# Reading an antibody interface on the toxin RelE

The target is RelE from Acidobacteriota, the toxin of a toxin–antitoxin addiction module. The site spans a helix near its N-terminus, the C-terminal helix and a short stretch of strand.

Target: MSAVISYTSVYEKRVGKILRHEEQEAMELHVADNPERHPLVPGTGGVRKARWGRRGKGKRAGVRVIYFYRSTADVVYFLDIYAKSEKEDLTPADKQELKELVNRLRGIQ

Starting antibody Fv: VH: EVKLVESEGGLVQPGSSMKFSCTASGFDLFIYLMAWVRQVPGKGLEWVANIFPIFSRKDYLDSLKSRFIISRDNAKNILYLQMSSLKSEDTATYYCARGGEKTALGYWGQGTTLTVSS VL: DIVMTQSQKFMSTSVGDRVSVTCKASQNVYNYLAWYQQKPGQSPKALIYSISNRLSGVPDRFTGSGSGTDFTLTINNVQSEDLAYFCQQGYGDPYTFGGGTKLEIK

Structure prediction before any mutation:
């Protein structure tokens, strides 16, 4: 069974600007089917970054999906999504904020 | 149950500063978009400021961003609005609200009134 | 900032009528459009998100429609209360409200 999906308001605001509804569903199911497939982001306490190719765009480039999988609860938290062209890499400050968020998400029972 | 309770309002003179707090219960405010919205008596709603869960991103109504600061205390689950250089046109009821359905504000506090009068 | 215009500030109507409240955005806001109801002395209540989706507990006499820059809230079977309705866009930064439309029940 796929993991339970939860969203942040950042993700909810941005995903509809970047992915069509059907493509969003496909991407979210792909992540939830195997949440540990994608690389960890160092320094974030467990955040992962998945790459997703948009329809009609470059093959493997275009979209980055930031999420946290809480294995003890089998929940995927979609944290953010952005086009590669709008953001290069997570800064050290970004990573620290993500680490704080992850710590709080681990504290939810 | 999701609950938002604004701090008590007040009467202040022009040029004064004031800080509202909004205590959240039933959810962790850190993971949601949180907003302040105000309403001048008999008038429409005006978006004041919002803060996003990550990257500490804040947006303000352009006319207010030099004088108003939104912030939060994640440990206490409290949202703040710091207001400085207050003017009579800042007289309004201020609402704390939480985003939830896309960009809509699904949960609102009861409102708190600021009166700025000489 | 994105300007949301509700061109009719007041609308006269009667209980049981069908009323359409309109809202125009100064630029494309895609589906980031919500509607709110406010009763006198109360906090606003969200009715509709993403143009046409009702929030839980909202009666089906409220329907939202439109696209891009032009949006409509349709209210069937108007009730006997003096109510205000606001649109809100969530595409730009900051989010903004329309000026509001008050129904005057005769």
């Amino acid at each position: 069974m796929s993991a339970v999906i939860s969203y942040t308001s950042v993700y909810e605001k941005r995903v509809g600007k970047i992915l069509r509804h059907e493509e969003q569903e496909a991407m979210e199911l792909h992540v939830a089917d195997n949440p540990e497939r994608h690389p960890l982001v160092p320094g974030t306490g467990g955040v992962r970054k998945a790459r997703w190719g948009r329809r009609g765009k470059g093959k493997r480039a275009g979209v980055r999906v930031i999420y946290f999988y809480r294995s003890t609860a089998d929940v995927v938290y979609f944290l953010d999504i952005y086009a590669k062209s709008e953001k290069e890499d997570l800064t050290p400050a970004d990573k620290q904020e993500l680490k704080e968020l992850v710590n709080r998400l681990r504290g939810i029972q | 149950e999701v609950k938002l309770v604004e701090s008590e309002g007040g009467l202040v003179q022009p040029g004064s500063s004031m800080k509202f707090s909004c205590t959240a219960s039933g959810f962790d405010l850190f993971i949601y978009l949180m907003a302040w919205v105000r309403q001048v008596p008999g008038k429409g709603l005006e978006w004041v400021a919002n803060i996003f869960p990550i990257f500490s991103r804040k947006d303000y109504l352009d006319s207010l961003k030099s004088r108003f600061i939104i912030s939060r205390d994640n440990a206490k689950n409290i949202l703040y609005l710091q207001m400085s250089s207050l003017k009579s046109e800042d007289t309004a009821t201020y609402y704390c609200a939480r985003g939830g359905e896309k960009t809509a504000l699904g949960y609102w506090g009861q409102g708190t009134t600021l009166t700025v009068s000489s | 900032d994105i300007v949301m215009t509700q061109s009719q500030k007041f609308m006269s109507t009667s209980v049981g009528d069908r009323v359409s409240v309109t809202c125009k955005a100064s630029q494309n806001v895609y589906n980031y459009l919500a509607w709110y109801q406010q009763k006198p002395g109360q906090s606003p209540k969200a009715l509709i998100y993403s143009i046409s989706n009702r929030l839980s507990g909202v009666p089906d006499r409220f329907t939202g429609s439109g696209s891009g820059t032009d949006f409509t809230l349709t209210i069937n079977n108007v009730q006997s209360e003096d109510l205000a309705y606001f649109c809100q866009q969530g595409y730009g930064d900051p989010y903004t409200f329309g000026g509001g439309t008050k129904l005057e029940i005769k």

Every structure and outcome here is a computed prediction, with no experiment behind it. Numbering is sequential along each chain, with H: for heavy, L: for light and no prefix for the target. Each mutant is built on and compared with the parent, the best design so far.

## CDR-H1, CDR-H3 and the light chain

So, H:Phe30Asp/H:Gly100Tyr versus the starting parent: the mutant is predicted to bind far more weakly. H:Phe30 in CDR-H1 lies against Glu100, Leu101 and Arg104, while H:Gly100 in CDR-H3 just grazes Glu12. The mutant has no reliable pose, so an acid near Glu100 and crowding by tyrosine are only guesses at the cause.

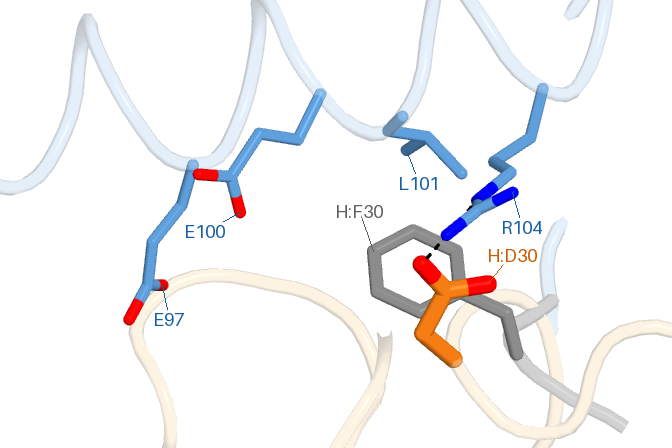
H:Phe30Asp near Glu100, Leu101 and Arg104, with the old side chain gray, the new one orange and target residues blue. In every panel, a dashed line is a polar contact in that particular model; the text counts only contacts that most of the models share.

The predicted effect of L:Tyr32His/L:Tyr91Phe is neutral, and the parent stays. In CDR-L1, histidine gives up tyrosine's hydrogen bonds to the backbone of Lys13, Gly16 and Lys17. In CDR-L3, phenylalanine keeps the Lys17 contacts and adds a backbone hydrogen bond to Lys13. Either that compensates or the lost bonds matter little.

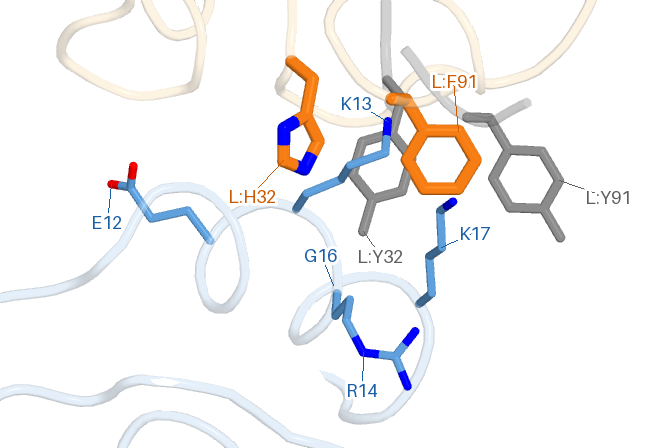
L:Tyr32His/L:Tyr91Phe beside Glu12, Lys13, Gly16 and Lys17.

## CDR-H2

H:Arg57Glu on the binder: predicted binding goes up, making this the new parent. Arginine sits close to the like-charged Arg14, whereas glutamate forms salt bridges with Lys13 and Arg14. This is a lone replacement, and turning repulsion into attraction is the likely explanation.

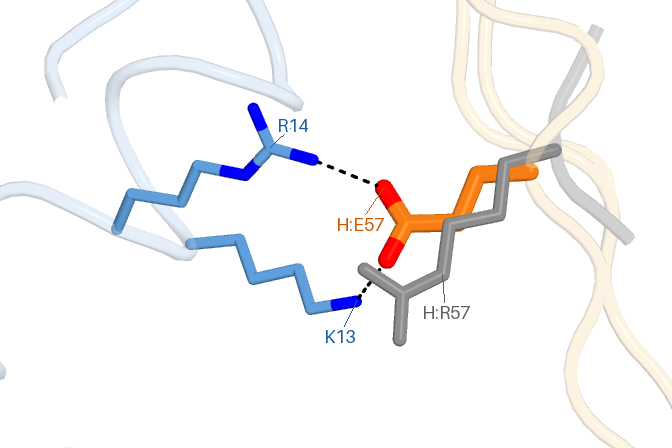
H:Arg57Glu with Lys13 and Arg14.

After H:Ile54Leu/H:Phe55Tyr, the binder is expected to hold on more tightly, and both replacements carry forward. Leucine keeps Val10, Glu97 and Leu101 and also reaches Leu98. Tyrosine retains the ring's contacts and adds a hydrogen bond to Asp80. Both plausibly suit a greasy patch with an acidic rim, though their contributions can't be separated.

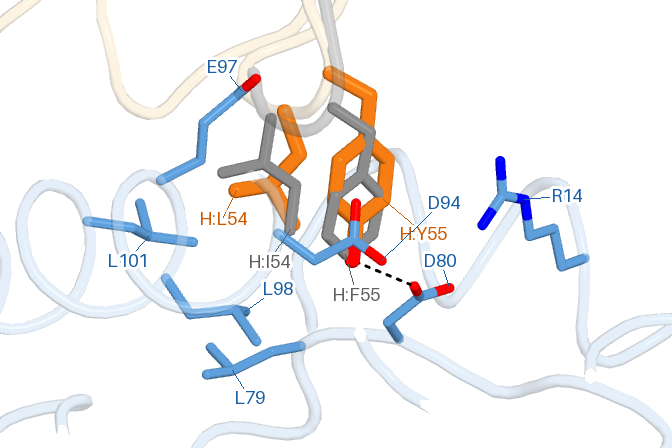
H:Ile54Leu/H:Phe55Tyr among Asp80, Asp94, Glu97, Leu98 and Leu101.

## The loops along the N-terminal helix

H:Glu101Ser/L:Tyr91Trp comes out as a predicted improvement and becomes the parent. H:101 only brushes Glu12 with either side chain, although neighboring H:Lys102 gains a salt bridge to it. Tryptophan keeps the Lys17 contacts and spreads onto Gly16, where the absence of a side chain may leave room for a broad ring.

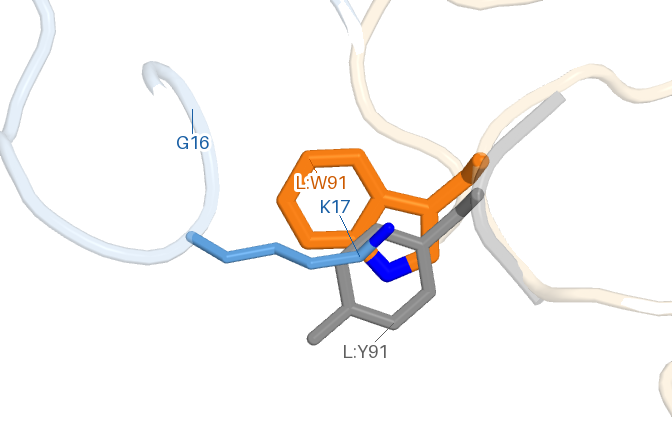
L:Tyr91Trp over Gly16 and Lys17.

With H:Lys102Glu/L:Tyr95Gln, the mutant is predicted to bind much more weakly than the parent. H:Lys102's salt bridge and backbone hydrogen bond to Glu12 give way to acid facing acid, a likely penalty. L:95 loses its faint touch on Lys13, and the salt bridges from H:Glu57 and H:Asp59 to that lysine also go.

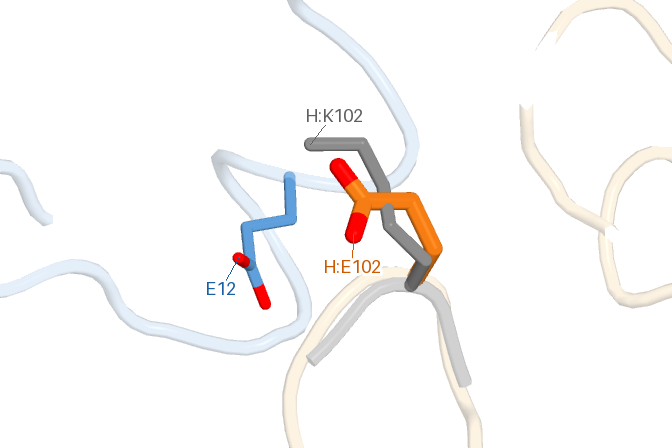
H:Lys102Glu next to Glu12.

## Across both helices

The modelled effect of H:Leu54Gly/H:Gly100Asp is strongly detrimental. Glycine abandons most of leucine's packing on Val10, Glu97, Leu98 and Leu101, and H:Tyr55 loses its backbone hydrogen bond to Glu97. H:Asp100 finds no lasting partner. An emptied hydrophobic patch is a reasonable suspect, but the aspartate may contribute.

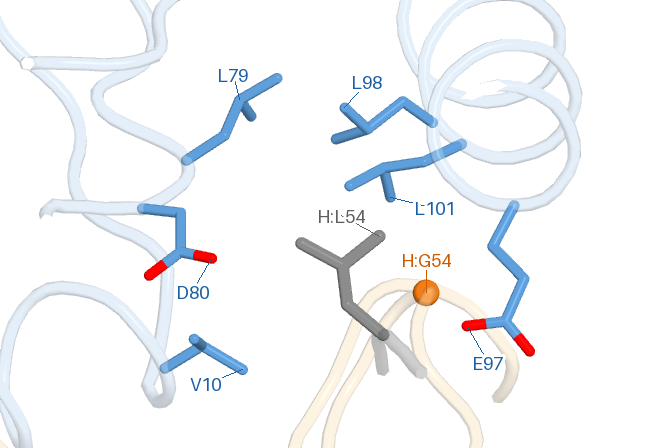
H:Leu54Gly facing Val10, Glu97, Leu98 and Leu101.

H:Ser56Asn/L:Tyr32Phe sends predicted binding down. H:56 in CDR-H2 scarcely meets Glu97 either way. Phenylalanine lacks the hydroxyl that L:Tyr32 now offers the Glu12 backbone, and the H:Lys102 salt bridge and L:Trp91 backbone hydrogen bond disappear too. The hydroxyl may help here, although losing it in the earlier histidine mutant brought no net cost.

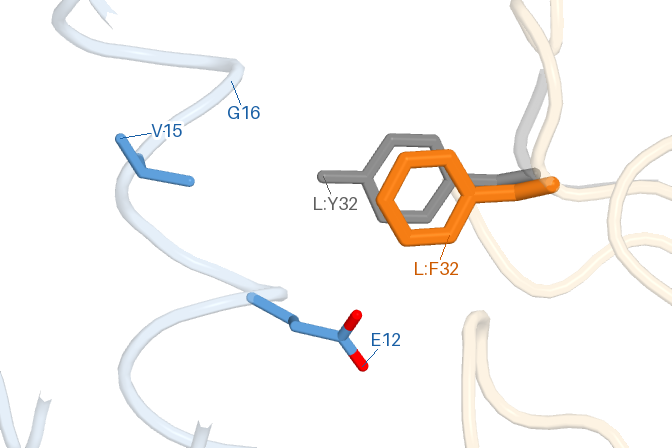
L:Tyr32Phe near Glu12, Val15 and Gly16.

After H:Phe30Gly/H:Tyr55Trp, the modelled grip is tighter, and this pair joins the parent. Tryptophan preserves the hydrogen bonds to Asp80 and Glu97 and packs against Asp94, Glu97 and Leu98, apparently combining a donor with more nonpolar surface. Glycine surrenders most of H:Phe30's contacts, so that ring seems dispensable in this setting.

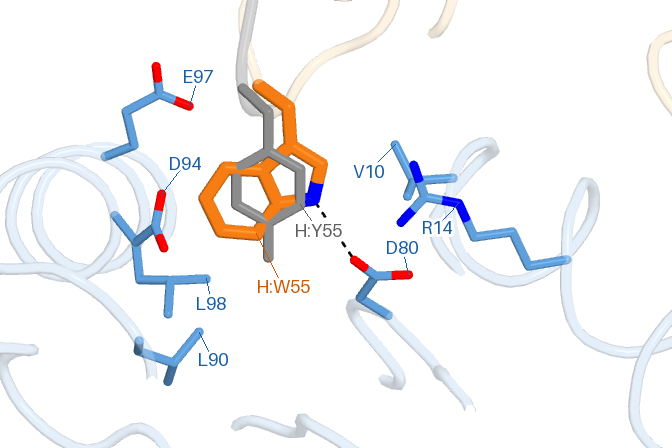
H:Tyr55Trp with Asp80, Asp94, Glu97 and Leu98.

H:Ile31Phe/H:Pro53Ile is a large predicted regression. H:Phe31 meets the same Leu101, Arg104, Leu105 and Ile108 as isoleucine. H:Ile53 trades Val10 for Thr8, Leu101 and a backbone hydrogen bond to Ser9, while H:Asp28 leaves Arg104. The contacts don't explain so large a drop; crowding or loss of proline's rigidity might.

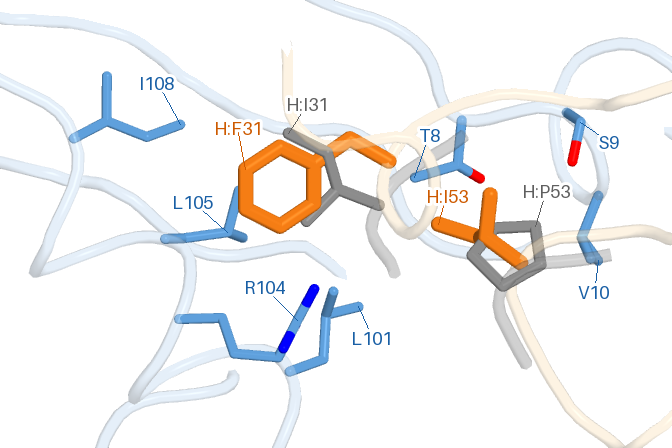
H:Ile31Phe/H:Pro53Ile amid Thr8, Ser9, Val10, Leu101 and Leu105.

Set against the parent, H:Leu33Thr/H:Trp55Tyr is predicted to bind far more weakly. Threonine in CDR-H1 swaps packing on Ser9 for a hydrogen bond, and H:Phe52 also loses Ser9. Tyrosine still bonds to Asp80 but no longer covers Glu97 and Leu98. New hydrogen bonds, including one from H:Ser56 to Glu97, seem poor compensation for the lost packing.

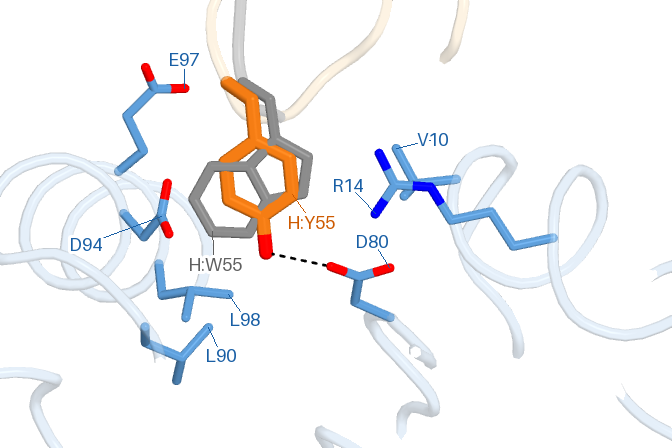
H:Trp55Tyr beside Asp80, Asp94, Glu97 and Leu98.

## CDR-H3 and CDR-L3

The computed effect of H:Ser101Lys/L:Trp91Tyr is unfavorable. Lysine, like serine, hardly reaches Glu12. Tyrosine holds Lys17 but uncovers Gly16, and although L:Tyr32 picks up that glycine, the smaller ring may be the cost.

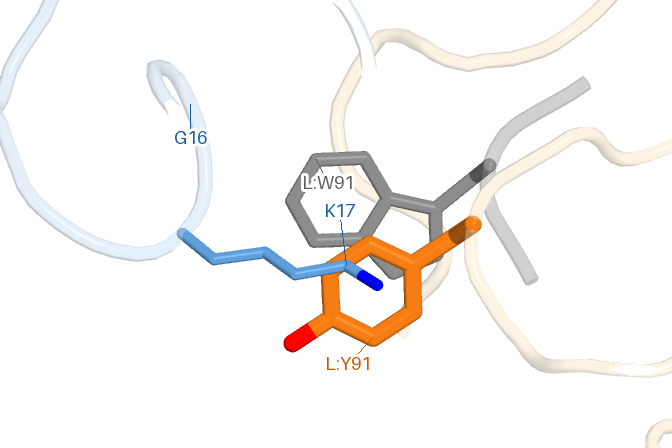
L:Trp91Tyr at Gly16 and Lys17.

H:Ser101Glu alone leaves predicted binding flat, so serine stays. Both residues merely skim Glu12. This reversal suggests that L:Tyr91Trp supplied the gain when it arrived with H:Glu101Ser.

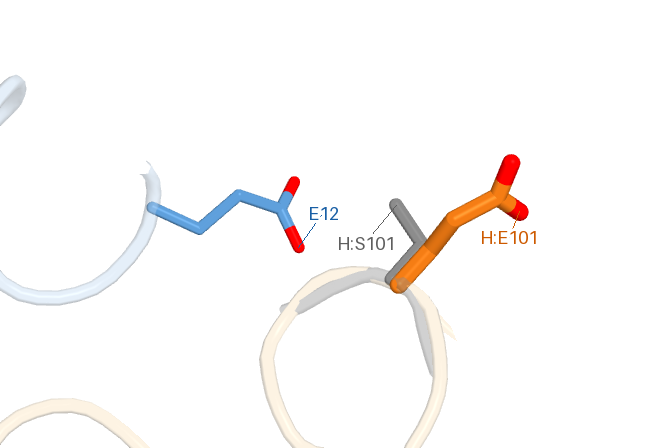
H:Ser101Glu near Glu12.

## CDR-H2 and its neighbors

After H:Gly30Arg/H:Glu57Gly, the binder is expected to hold on far more loosely. The parent's glycine lightly touches Leu101 and Arg104, and its glutamate pairs with Lys13. No dependable pose emerges for the mutant. Removing that salt bridge could hurt, as could placing arginine near Arg104.

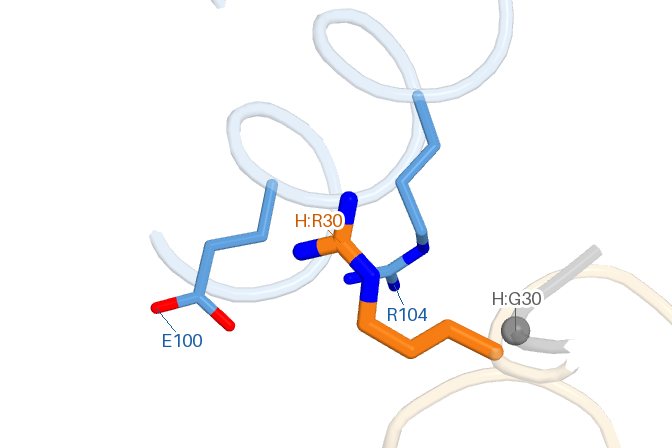
H:Gly30Arg laid onto the parent's pose, with Glu100 and Arg104.

H:Trp55Asn/L:Asp93Tyr marks a steep predicted decline. It removes both the ring lying on Asp94, Glu97 and Leu98 and the CDR-L3 acid that pairs with Lys13. Either loss could matter, but the pose is too uncertain to assign new contacts.

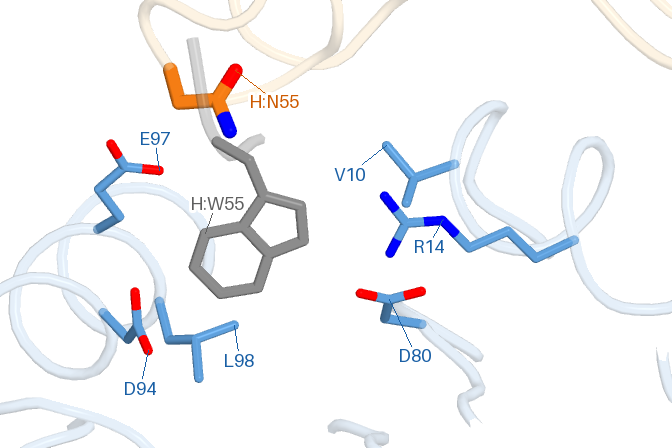
H:Trp55Asn laid onto the parent's pose, with Asp80, Asp94, Glu97 and Leu98.

As for H:Phe52Thr/H:Leu54Trp, the mutant is modelled as much weaker than the parent. Threonine keeps Val10 and Lys13 but loses Ser9. Tryptophan gains Thr8, Val10 and a hydrogen bond to the Leu79 backbone, yet drops Leu98, and H:Glu57 parts from Lys13. The size changes may reseat the loop unfavorably despite the added contacts.

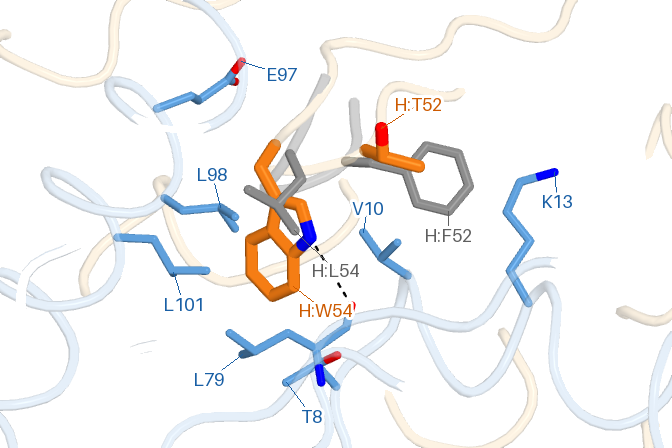
H:Phe52Thr/H:Leu54Trp around Thr8, Val10, Lys13, Leu79 and Leu98.

The predicted effect of H:Phe52Tyr/H:Trp55Tyr is detrimental. H:Tyr52 retains Val10 and Lys13 without Ser9, H:Tyr55 again gives up packing on Glu97 and Leu98, and the H:Glu57 salt bridge breaks. This fits a preference for the parent's rings without showing which matters more.

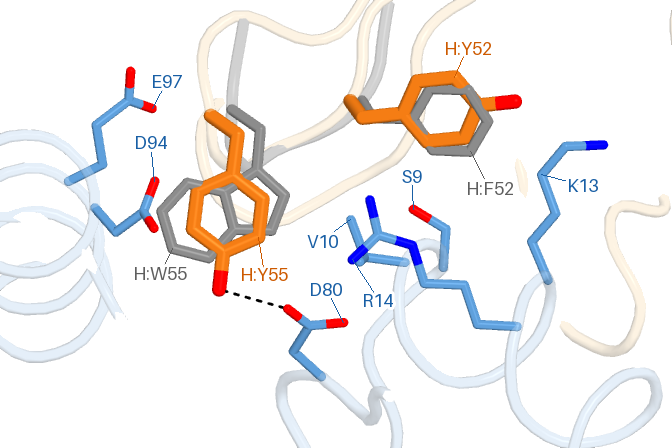
H:Phe52Tyr/H:Trp55Tyr with Ser9, Val10, Lys13, Asp80 and Glu97.

H:Leu33Lys/H:Gly100Ser takes predicted binding sharply down. Lysine largely loses leucine's packing on Ser9, serine stays as marginal to Glu12 as glycine, and the pose shifts. A charge at H:33 or a side chain at H:100 may disturb how the loops sit.

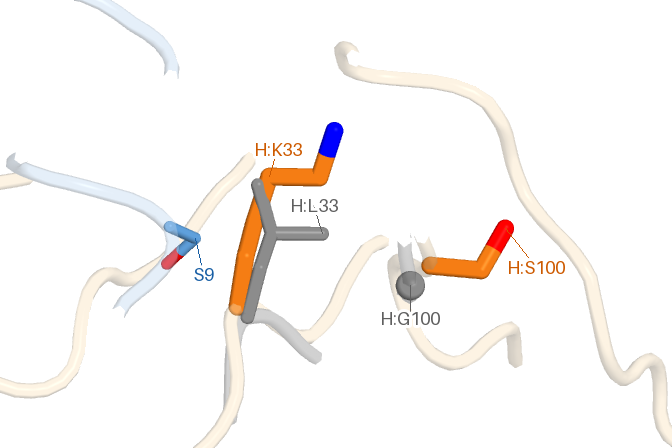
H:Leu33Lys/H:Gly100Ser with Ser9.

## What RelE wants from a binder

The best design is the parent established by H:Phe30Gly/H:Tyr55Trp. It carries H:Phe30Gly/H:Ile54Leu/H:Phe55Trp/H:Arg57Glu/H:Glu101Ser/L:Tyr91Trp relative to the start and is predicted to bind far better, with a confidently modelled interface.

Its sequence: VH: EVKLVESEGGLVQPGSSMKFSCTASGFDLGIYLMAWVRQVPGKGLEWVANIFPLWSEKDYLDSLKSRFIISRDNAKNILYLQMSSLKSEDTATYYCARGGSKTALGYWGQGTTLTVSS VL: DIVMTQSQKFMSTSVGDRVSVTCKASQNVYNYLAWYQQKPGQSPKALIYSISNRLSGVPDRFTGSGSGTDFTLTINNVQSEDLAYFCQQGWGDPYTFGGGTKLEIK

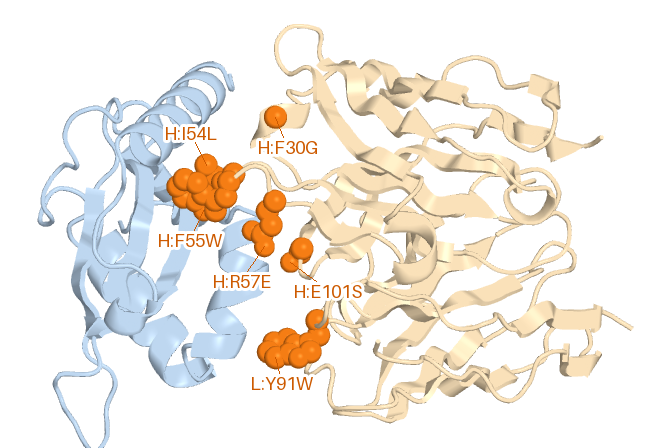
The final complex, with the target pale blue, the binder pale orange and side chains that differ from the start as orange spheres.

The predictions favor a hydrophobic CDR-H2: phenylalanine at H:52 against Ser9, Val10 and Lys13, proline at H:53, leucine at H:54 against Leu79, Leu98 and Leu101, and tryptophan at H:55, covering the helix while bonding to Asp80. H:Ile31 and H:Leu33 extend the packing, and L:Trp91 suits Gly16 and Lys17. Most of these preferences rest on paired replacements.

For charge, the best evidence is for an acid at H:57, facing Lys13 and Arg14. The predictions also support keeping L:Asp93 near Lys13, and H:Lys102 and L:Tyr32 near Glu12. H:30 can be glycine, and H:101 accepts serine or glutamate.

They disfavor like charges at H:57 or H:102, a drastic size change at H:54, and polar residues at H:33. Every mutant replacing H:Gly100 fares badly, though always with a second replacement, so glycine is the cautious choice.